Reading side-chain changes in a minibinder against an ABM domain protein

A histidine near the end of a helix is the landmark of this site on the target, an ABM domain-containing protein. Earlier turns of the same helix display a proline, a methionine and a pair of arginines, while an acidic loop follows it. The binder is a helical miniprotein of 88 residues.

Target sequence: MLHVPAYITAKPGMREAVLREFRANMPDVHAEEDCIEYVPVVDLPAFGPSQTELGPDTFVVVEKWASPEALRAHAVAPHMRAYSEGTADMIETRVIHVLSPL

Starting binder sequence: GEEEFFRELERLYRLGLRELRVVARKDPEFYRELRGKLERAYRKTVRNARENLKLAESPAVREKYMAGYLRGFVRFAEKLARRARARA

Predicted complex (target, then binder):
């Protein structure tokens, strides 16, 4: 079981455009064998002072994959290539962590 | 619409189940394994579609999501069917 938080920061004003392309790709990702969770998330509004905010240009993809092999297959999938090519000029940065539970 | 989508998804699931039967006599344990994988994929697709279709900004976007979920499920079901035929 792998946990993968992926922080995607769009260029200013472009987060919703990236999210539209991201959501269009989600059905193909959800169909991948051993994709357990793959969901985009943003700040919960008005949660309170304990929240460190992502900000208006960032969303996080909360992912779970059954194995490193599943995640590697995901990384090279044709739908991921198409998504990456279609969004490349709208994305400022990507920060991805591949994490093992303790 | 969404009603037709879920009916078509269920139809494709039942078709996929029928296609797996080719290996049921020769290797009943493998047949049960593939059937379990298909059932889990179907349930996952239904759950994910219900969550994501309500987020669609327009009917056109919703149709795009539905097409993607059907395509993804068919791709997975075909993969399982090929494995069943190869073992049969």
């Amino acid at each position: 079981m792998l946990h993968v938080p992926a922080y995607i920061t769009a260029k200013p004003g472009m987060r919703e455009a990236v999210l539209r392309e991201f959501r269009a790709n989600m059905p193909d990702v959800h169909a991948e064998e051993d994709c357990i969770e793959y969901v985009p998330v943003v700040d919960l509004p008005a949660f309170g002072p304990s929240q460190t905010e992502l900000g208006p240009d960032t969303f996080v993809v909360v992912e779970k994959w059954a194995s490193p092999e599943a995640l590697r297959a995901h990384a090279v999938a044709p739908h991921m290539r198409a998504y990456s090519e279609g969004t490349a000029d709208m994305i400022e940065t990507r920060v991805i962590h591949v994490l093992s539970p303790l | 619409g969404e009603e037709e989508f879920f009916r078509e998804l269920e139809r494709l699931y039942r078709l996929g189940l029928r296609e797996l039967r080719v290996v049921a006599r020769k290797d009943p344990e493998f047949y049960r394994e593939l059937r379990g994988k298909l059932e889990r994929a179907y349930r996952k697709t239904v759950r994910n579609a219900r969550e994501n279709l309500k987020l669609a900004e327009s009917p056109a976007v919703r149709e795009k999501y539905m097409a993607g979920y059907l395509r993804g499920f068919v791709r997975f079901a075909e993969k399982l069917a090929r494995r069943a035929r190869a073992r049969a």

All the structures and effects described here come from computation, and none has been measured. Each step applies substitutions to the best binder so far, which I call the reference, beginning with the starting sequence.

Following Glu57→Trp in step 1, the complex shows impaired predicted binding. Glu57 sits in the loop between the binder's second and third helices, where it forms salt bridges with target Arg20 and Arg23. Tryptophan has no charge to offer these arginines, which probably explains the loss, though the variant cannot be placed reliably on the target. Glu57 stays.

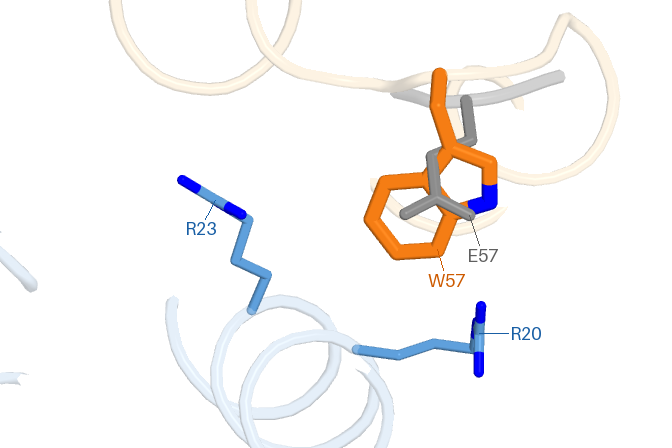
Glu57→Trp beside target Arg20 and Arg23, with the old side chain in gray, the new one in orange and target residues in blue. Throughout, dashed lines are the polar contacts of just the one model drawn; only those that persist from model to model count as bonds in the text.

Step 2 evaluates Lys44→Trp with Phe76→His, a pair that badly hurts predicted binding. In the reference, Lys44 on the second helix hydrogen-bonds to the backbone of target His30, Glu32 and Cys35, and Phe76 on the third rests against target Glu33. An indole is unlikely to replace an ammonium group among backbone carbonyls, but with no dependable model and two changes at once, the blame cannot be assigned. Neither is kept.

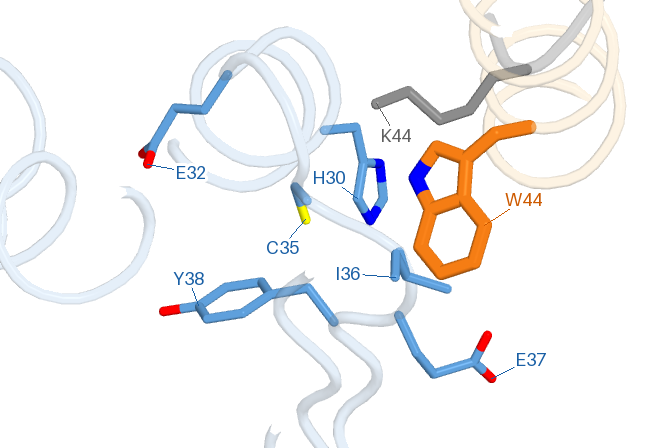
Lys44→Trp with target His30, Glu32 and Cys35 through Tyr38.

Taken alone, the Lys37→His variant of step 3 is expected to bind about as tightly as the reference. Lys37, on the binder's second helix, forms a salt bridge with target Glu33, whereas histidine finds no lasting partner. That bridge appears to contribute little, as is common for exposed ion pairs. The reference keeps its lysine.

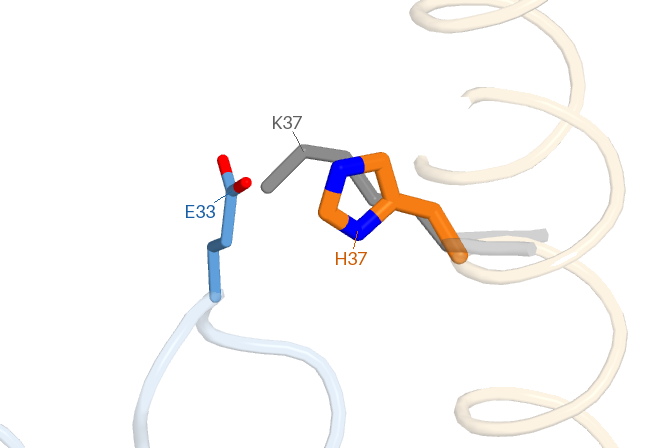
Lys37→His next to target Glu33.

Step 4, Asn52→Leu with Phe76→Ala: predicted binding improves greatly over the reference. On the binder's second helix, Asn52 lies against target Met26, while leucine spreads across Arg23, Met26 and Pro27. Binder Ala76 gives up the phenyl ring's contact with target Glu33 and only grazes Ala31. Binder Tyr65 also loses its hydrogen bond to target Arg23 and its packing with Ala24. Leucine covering a largely nonpolar patch is a plausible source of the gain, although the pair does not isolate it. Both substitutions enter the reference.

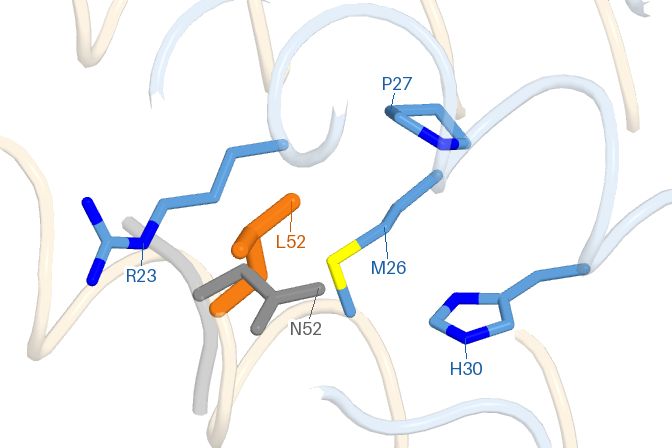
Asn52→Leu with target Arg23, Met26, Pro27 and His30.

Applied to this new reference in step 5, Tyr69→Trp strongly disfavors computed binding. From the binder's third helix, Tyr69 lays its ring against target Pro27 and His30 and hydrogen-bonds to the histidine. The tryptophan variant has no trustworthy bound arrangement, but I suspect that a broader ring without the hydroxyl cannot reproduce this fit. Tyr69 is retained.

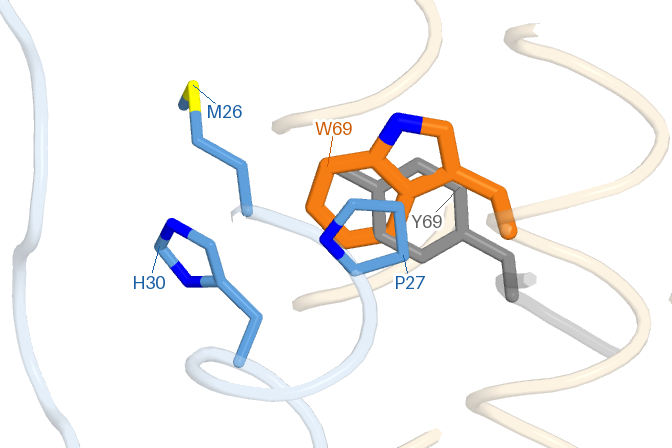
Tyr69→Trp with target Met26, Pro27 and His30.

Once Leu55→Asp is made in step 6, the modelled interaction is preserved much as in the reference. Position 55, at the end of the binder's second helix, only brushes target Arg23 with either side chain. An acid near an arginine may look attractive, but proximity seems insufficient without a salt bridge. Leucine remains.

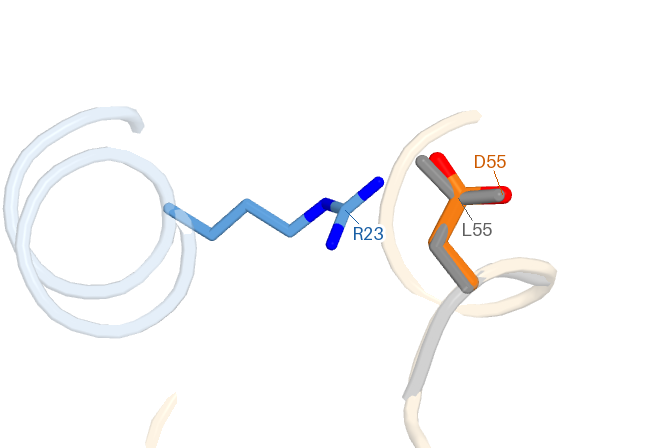
Leu55→Asp near target Arg23.

Following Tyr69→Thr in step 7, the complex shows severely impaired predicted binding. Threonine keeps a hydroxyl, but it is probably too short to reach target His30 or cover Pro27 as tyrosine does, and no convincing complex emerges. Together with the tryptophan result, this suggests that ring shape and hydroxyl placement both matter. The substitution is dropped.

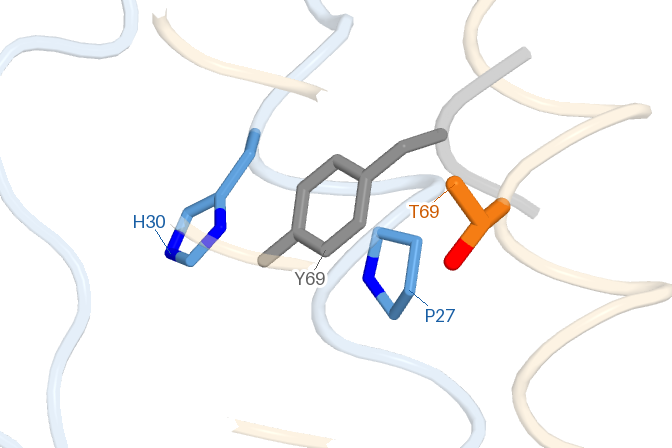
Tyr69→Thr with target Pro27 and His30.

Step 8 evaluates Leu52→Tyr, which hurts predicted binding by a wide margin. The tyrosine still meets target Met26, but it leaves Arg23 and Pro27 for His30 and Val39. The long aromatic side chain apparently cannot settle where leucine does, and its new neighbors do not compensate. Leu52 stays.

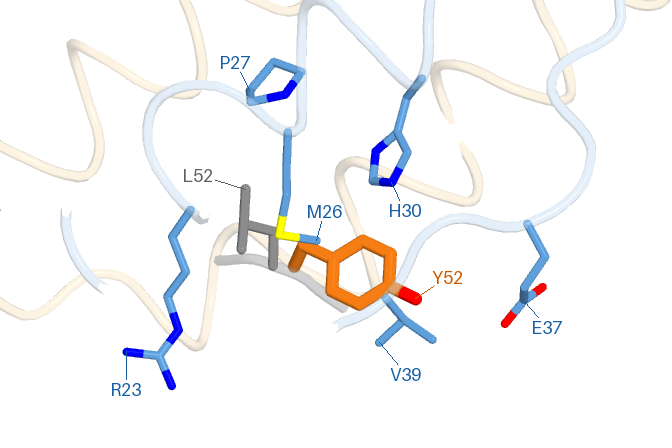
Leu52→Tyr among target Arg23, Met26, Pro27, His30, Glu37 and Val39.

Taken together, Lys44→Ala and Gly68→Phe in step 9 give a variant expected to bind far less tightly than the reference. Alanine cannot supply the lysine's hydrogen bonds to the target backbone. Gly68, on the binder's third helix, lies just within reach of target Pro27, so a phenyl ring could crowd that spot. Either change might be responsible, and the modelled placement is too uncertain to tell. Both are discarded.

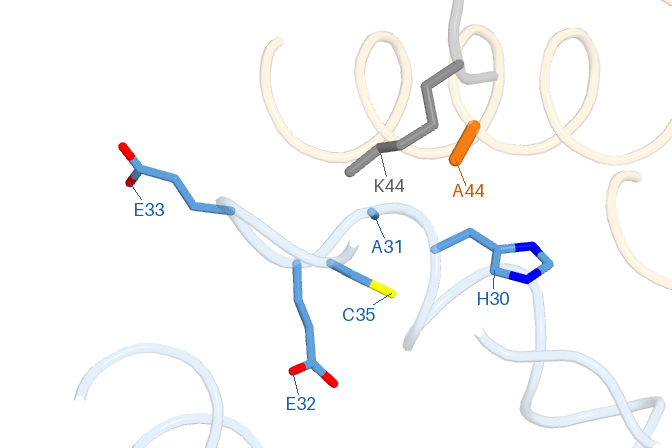
Lys44→Ala with target His30 through Glu33 and Cys35.

Step 10, Gly72→Tyr: predicted binding deteriorates sharply versus the reference. Gly72 sits a turn beyond Gly68 on the binder and makes only glancing contact with target Ala31. The variant has no well-defined position on the target. My inference is that glycine leaves room for the helices to approach and tyrosine takes that room away. Glycine is kept.

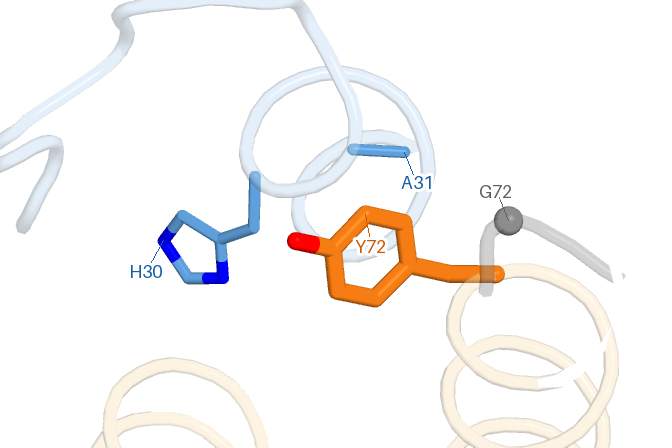
Gly72→Tyr facing target His30 and Ala31.

Applied to the reference in step 11, Leu80→Tyr favors computed binding. Leu80, late in the binder's third helix, has no consistent contact with the target. Tyrosine reaches target Glu33, lying against it and forming a hydrogen bond, so its extra length and polar tip seem to suit the acidic loop. The gain comes despite a lost salt bridge between binder Arg71 and target Asp28, and Tyr80 is carried forward.

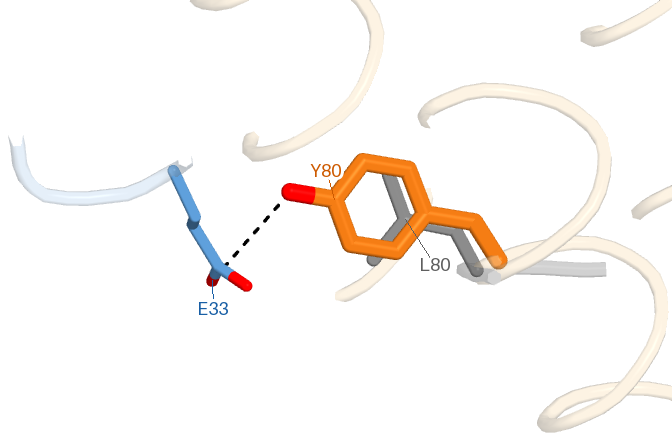
Leu80→Tyr beside target Glu33.

Once Lys37→Glu and Lys64→Phe are made in step 12, the modelled interaction is severely undermined. The first puts an acid where lysine pairs with target Glu33, and the second adds a rigid ring where the binder's third helix skims target Ala24. Since histidine is tolerated at binder position 37, charge repulsion or the new bulk is a likelier cause than the missing bridge, but no reliable structure settles the matter. Both lysines remain.

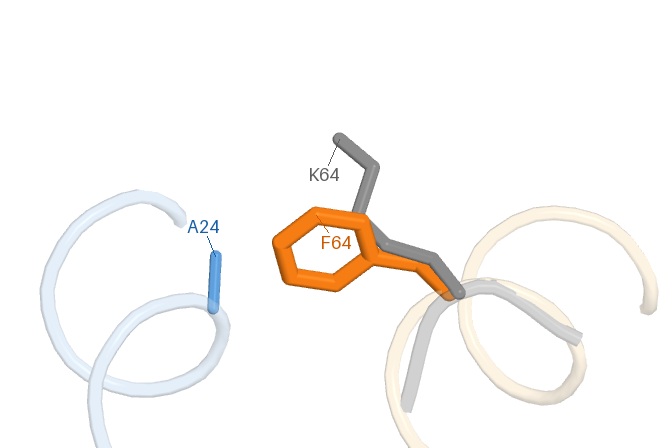
Lys64→Phe near target Ala24, with the variant overlaid on the reference pose.

Following Asn48→Met and Leu52→Asp in step 13, the complex shows greatly impaired predicted binding. These positions lie a turn apart on the binder's second helix, with Asn48 against target His30 and Leu52 on the patch around target Met26. Burying a carboxylate on that patch should be costly, though methionine may contribute too, and the variant yields no credible pose to inspect. Neither is adopted.

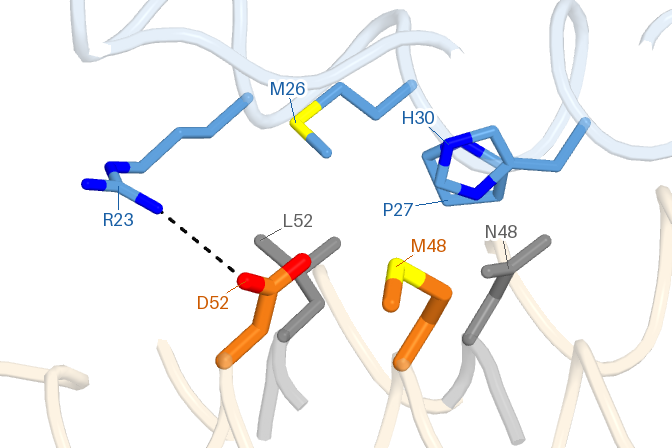
Asn48→Met and Leu52→Asp with target Arg23, Met26, Pro27 and His30.

Step 14 evaluates Lys44→Arg, which hurts predicted binding. Arginine keeps the charge but loses the hydrogen bonds to the target backbone, merely brushing Cys35 and Ile36. Binder Tyr80 also loses its hydrogen bond to target Glu33, although binder Lys79 now leans on that glutamate and binder Arg71 regains target Asp28. The end of the target helix seems to accommodate a compact ammonium group better than a flat guanidinium. Lys44 stays.

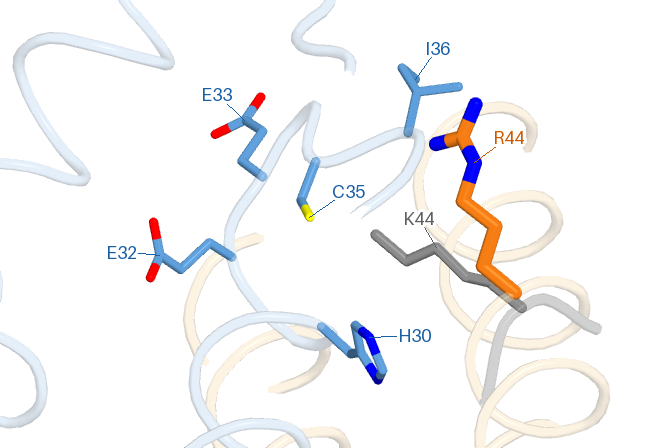
Lys44→Arg with target His30, Glu32, Glu33, Cys35 and Ile36.

Taken alone, the Asn48→Gly variant of step 15 is predicted to bind less tightly than the reference. Glycine hardly reaches target His30, and binder Lys44 loses its hydrogen bonds to the target backbone. New salt bridges from binder Lys37 and Arg40 to target Asp34 do not make up the difference. Asn48 may help hold Lys44 in register, and glycine may also loosen the helix. The asparagine is retained.

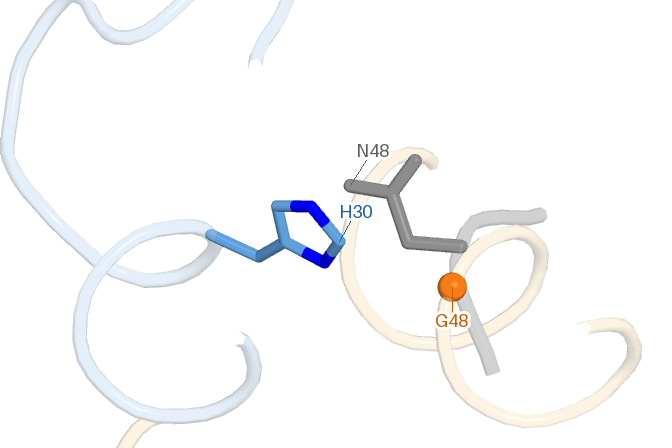
Asn48→Gly next to target His30.

Step 16, Lys64→Met: predicted binding holds steady versus the reference. Methionine settles against target Ala24, which the lysine scarcely meets. The added contact brings no clear benefit, perhaps because an alanine at the rim offers so little surface to bury. The reference is unchanged.

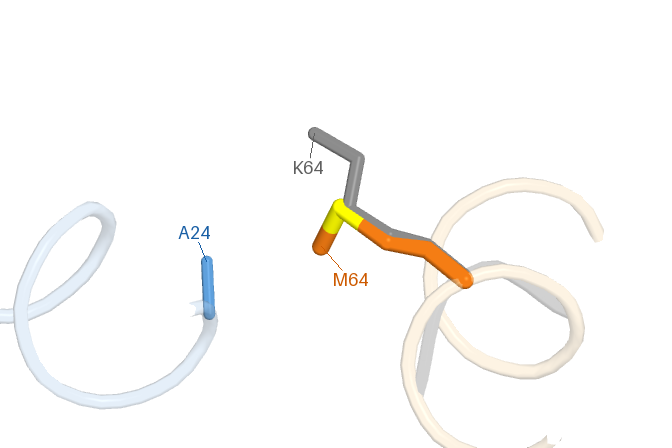
Lys64→Met beside target Ala24.

Applied to the reference in step 17, Lys79→Glu with Arg82→Glu is about neutral for computed binding. Both sit toward the end of the binder's third helix. Position 79 loses its salt bridge to target Glu33, and position 82 has no stable contact before or after. Elsewhere, binder Glu57 regains a bridge to target Arg23. That may offset the loss, or the Lys79 bridge may simply be worth little. The pair is not carried forward.

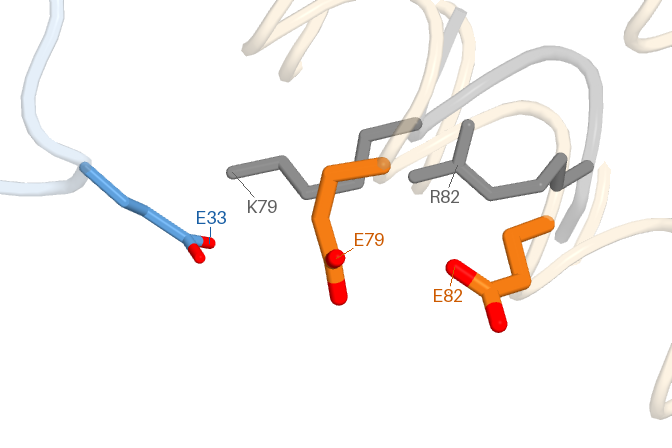
Lys79→Glu and Arg82→Glu with target Glu33.

Once Val61→Glu is made in step 18, the modelled interaction is strengthened. Valine, early in the binder's third helix, has no persistent target contact, whereas glutamate forms a salt bridge with target Arg23. Binder Glu57 and Tyr65 also recover their salt bridge and hydrogen bond to that arginine, while binder Tyr80 loses its packing with target Glu33. The new acid plausibly holds the flexible arginine where its other partners can reach it. Glu61 joins the reference.

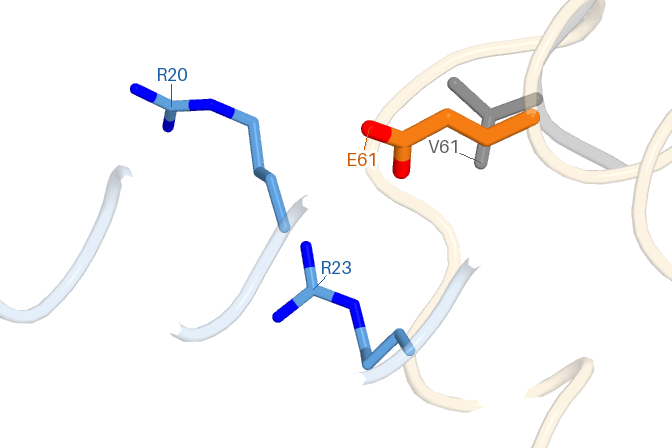
Val61→Glu with target Arg20 and Arg23.

Following Leu52→Gln in step 19, the complex shows heavily impaired predicted binding. Glutamine hydrogen-bonds to the backbone of target Arg23 and still meets Pro27, but it loses Met26. Binder Leu55 parts from target Arg23, and binder Glu57 loses its bridge to target Arg20. Gains elsewhere, including a bridge from binder Arg83 to target Glu33, do not rescue it. Nonpolar coverage appears to matter more here than a hydrogen bond, and Leu52 stays.

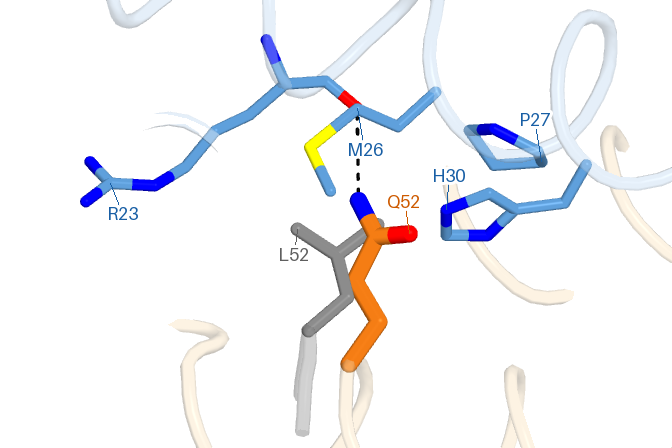
Leu52→Gln with target Arg23, Met26, Pro27 and His30.

The best design overall is the reference from step 18, carrying Asn52→Leu, Val61→Glu, Phe76→Ala and Leu80→Tyr. It is predicted to bind far better than the start, and its interface is modelled with confidence.

Final binder sequence: GEEEFFRELERLYRLGLRELRVVARKDPEFYRELRGKLERAYRKTVRNARELLKLAESPAEREKYMAGYLRGFVRAAEKYARRARARA

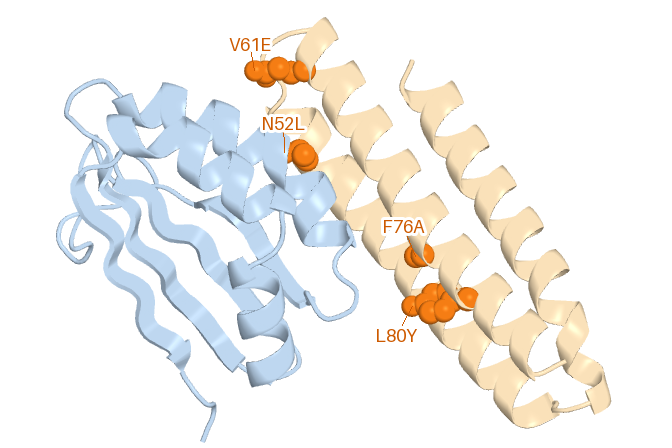
The whole final complex, with the target in pale blue, the binder in pale orange and the side chains that differ from the start as orange spheres.

For the center of this site, the predictions favor a close fit of specific binder side chains. Position 44 wants lysine to engage the target backbone at His30, Glu32 and Cys35. Position 69 wants tyrosine against target Pro27 and His30, with binder Asn48 also resting on the histidine. Position 52 does best with a medium-sized hydrophobic residue, leucine, over target Arg23, Met26 and Pro27.

At the edges, the predictions favor glutamates at binder positions 57 and 61 facing the target's arginines, and tyrosine at 80 reaching target Glu33. Binder positions 37, 55, 64, 79 and 82 each tolerate at least one alternative. The models argue against bulk at binder Gly72, glutamine or tyrosine in place of Leu52, and removal of the Asn48 side chain. They also disfavor seemingly conservative swaps at binder Lys44 and Tyr69, where keeping the charge or an aromatic ring is not enough to keep the predicted binding.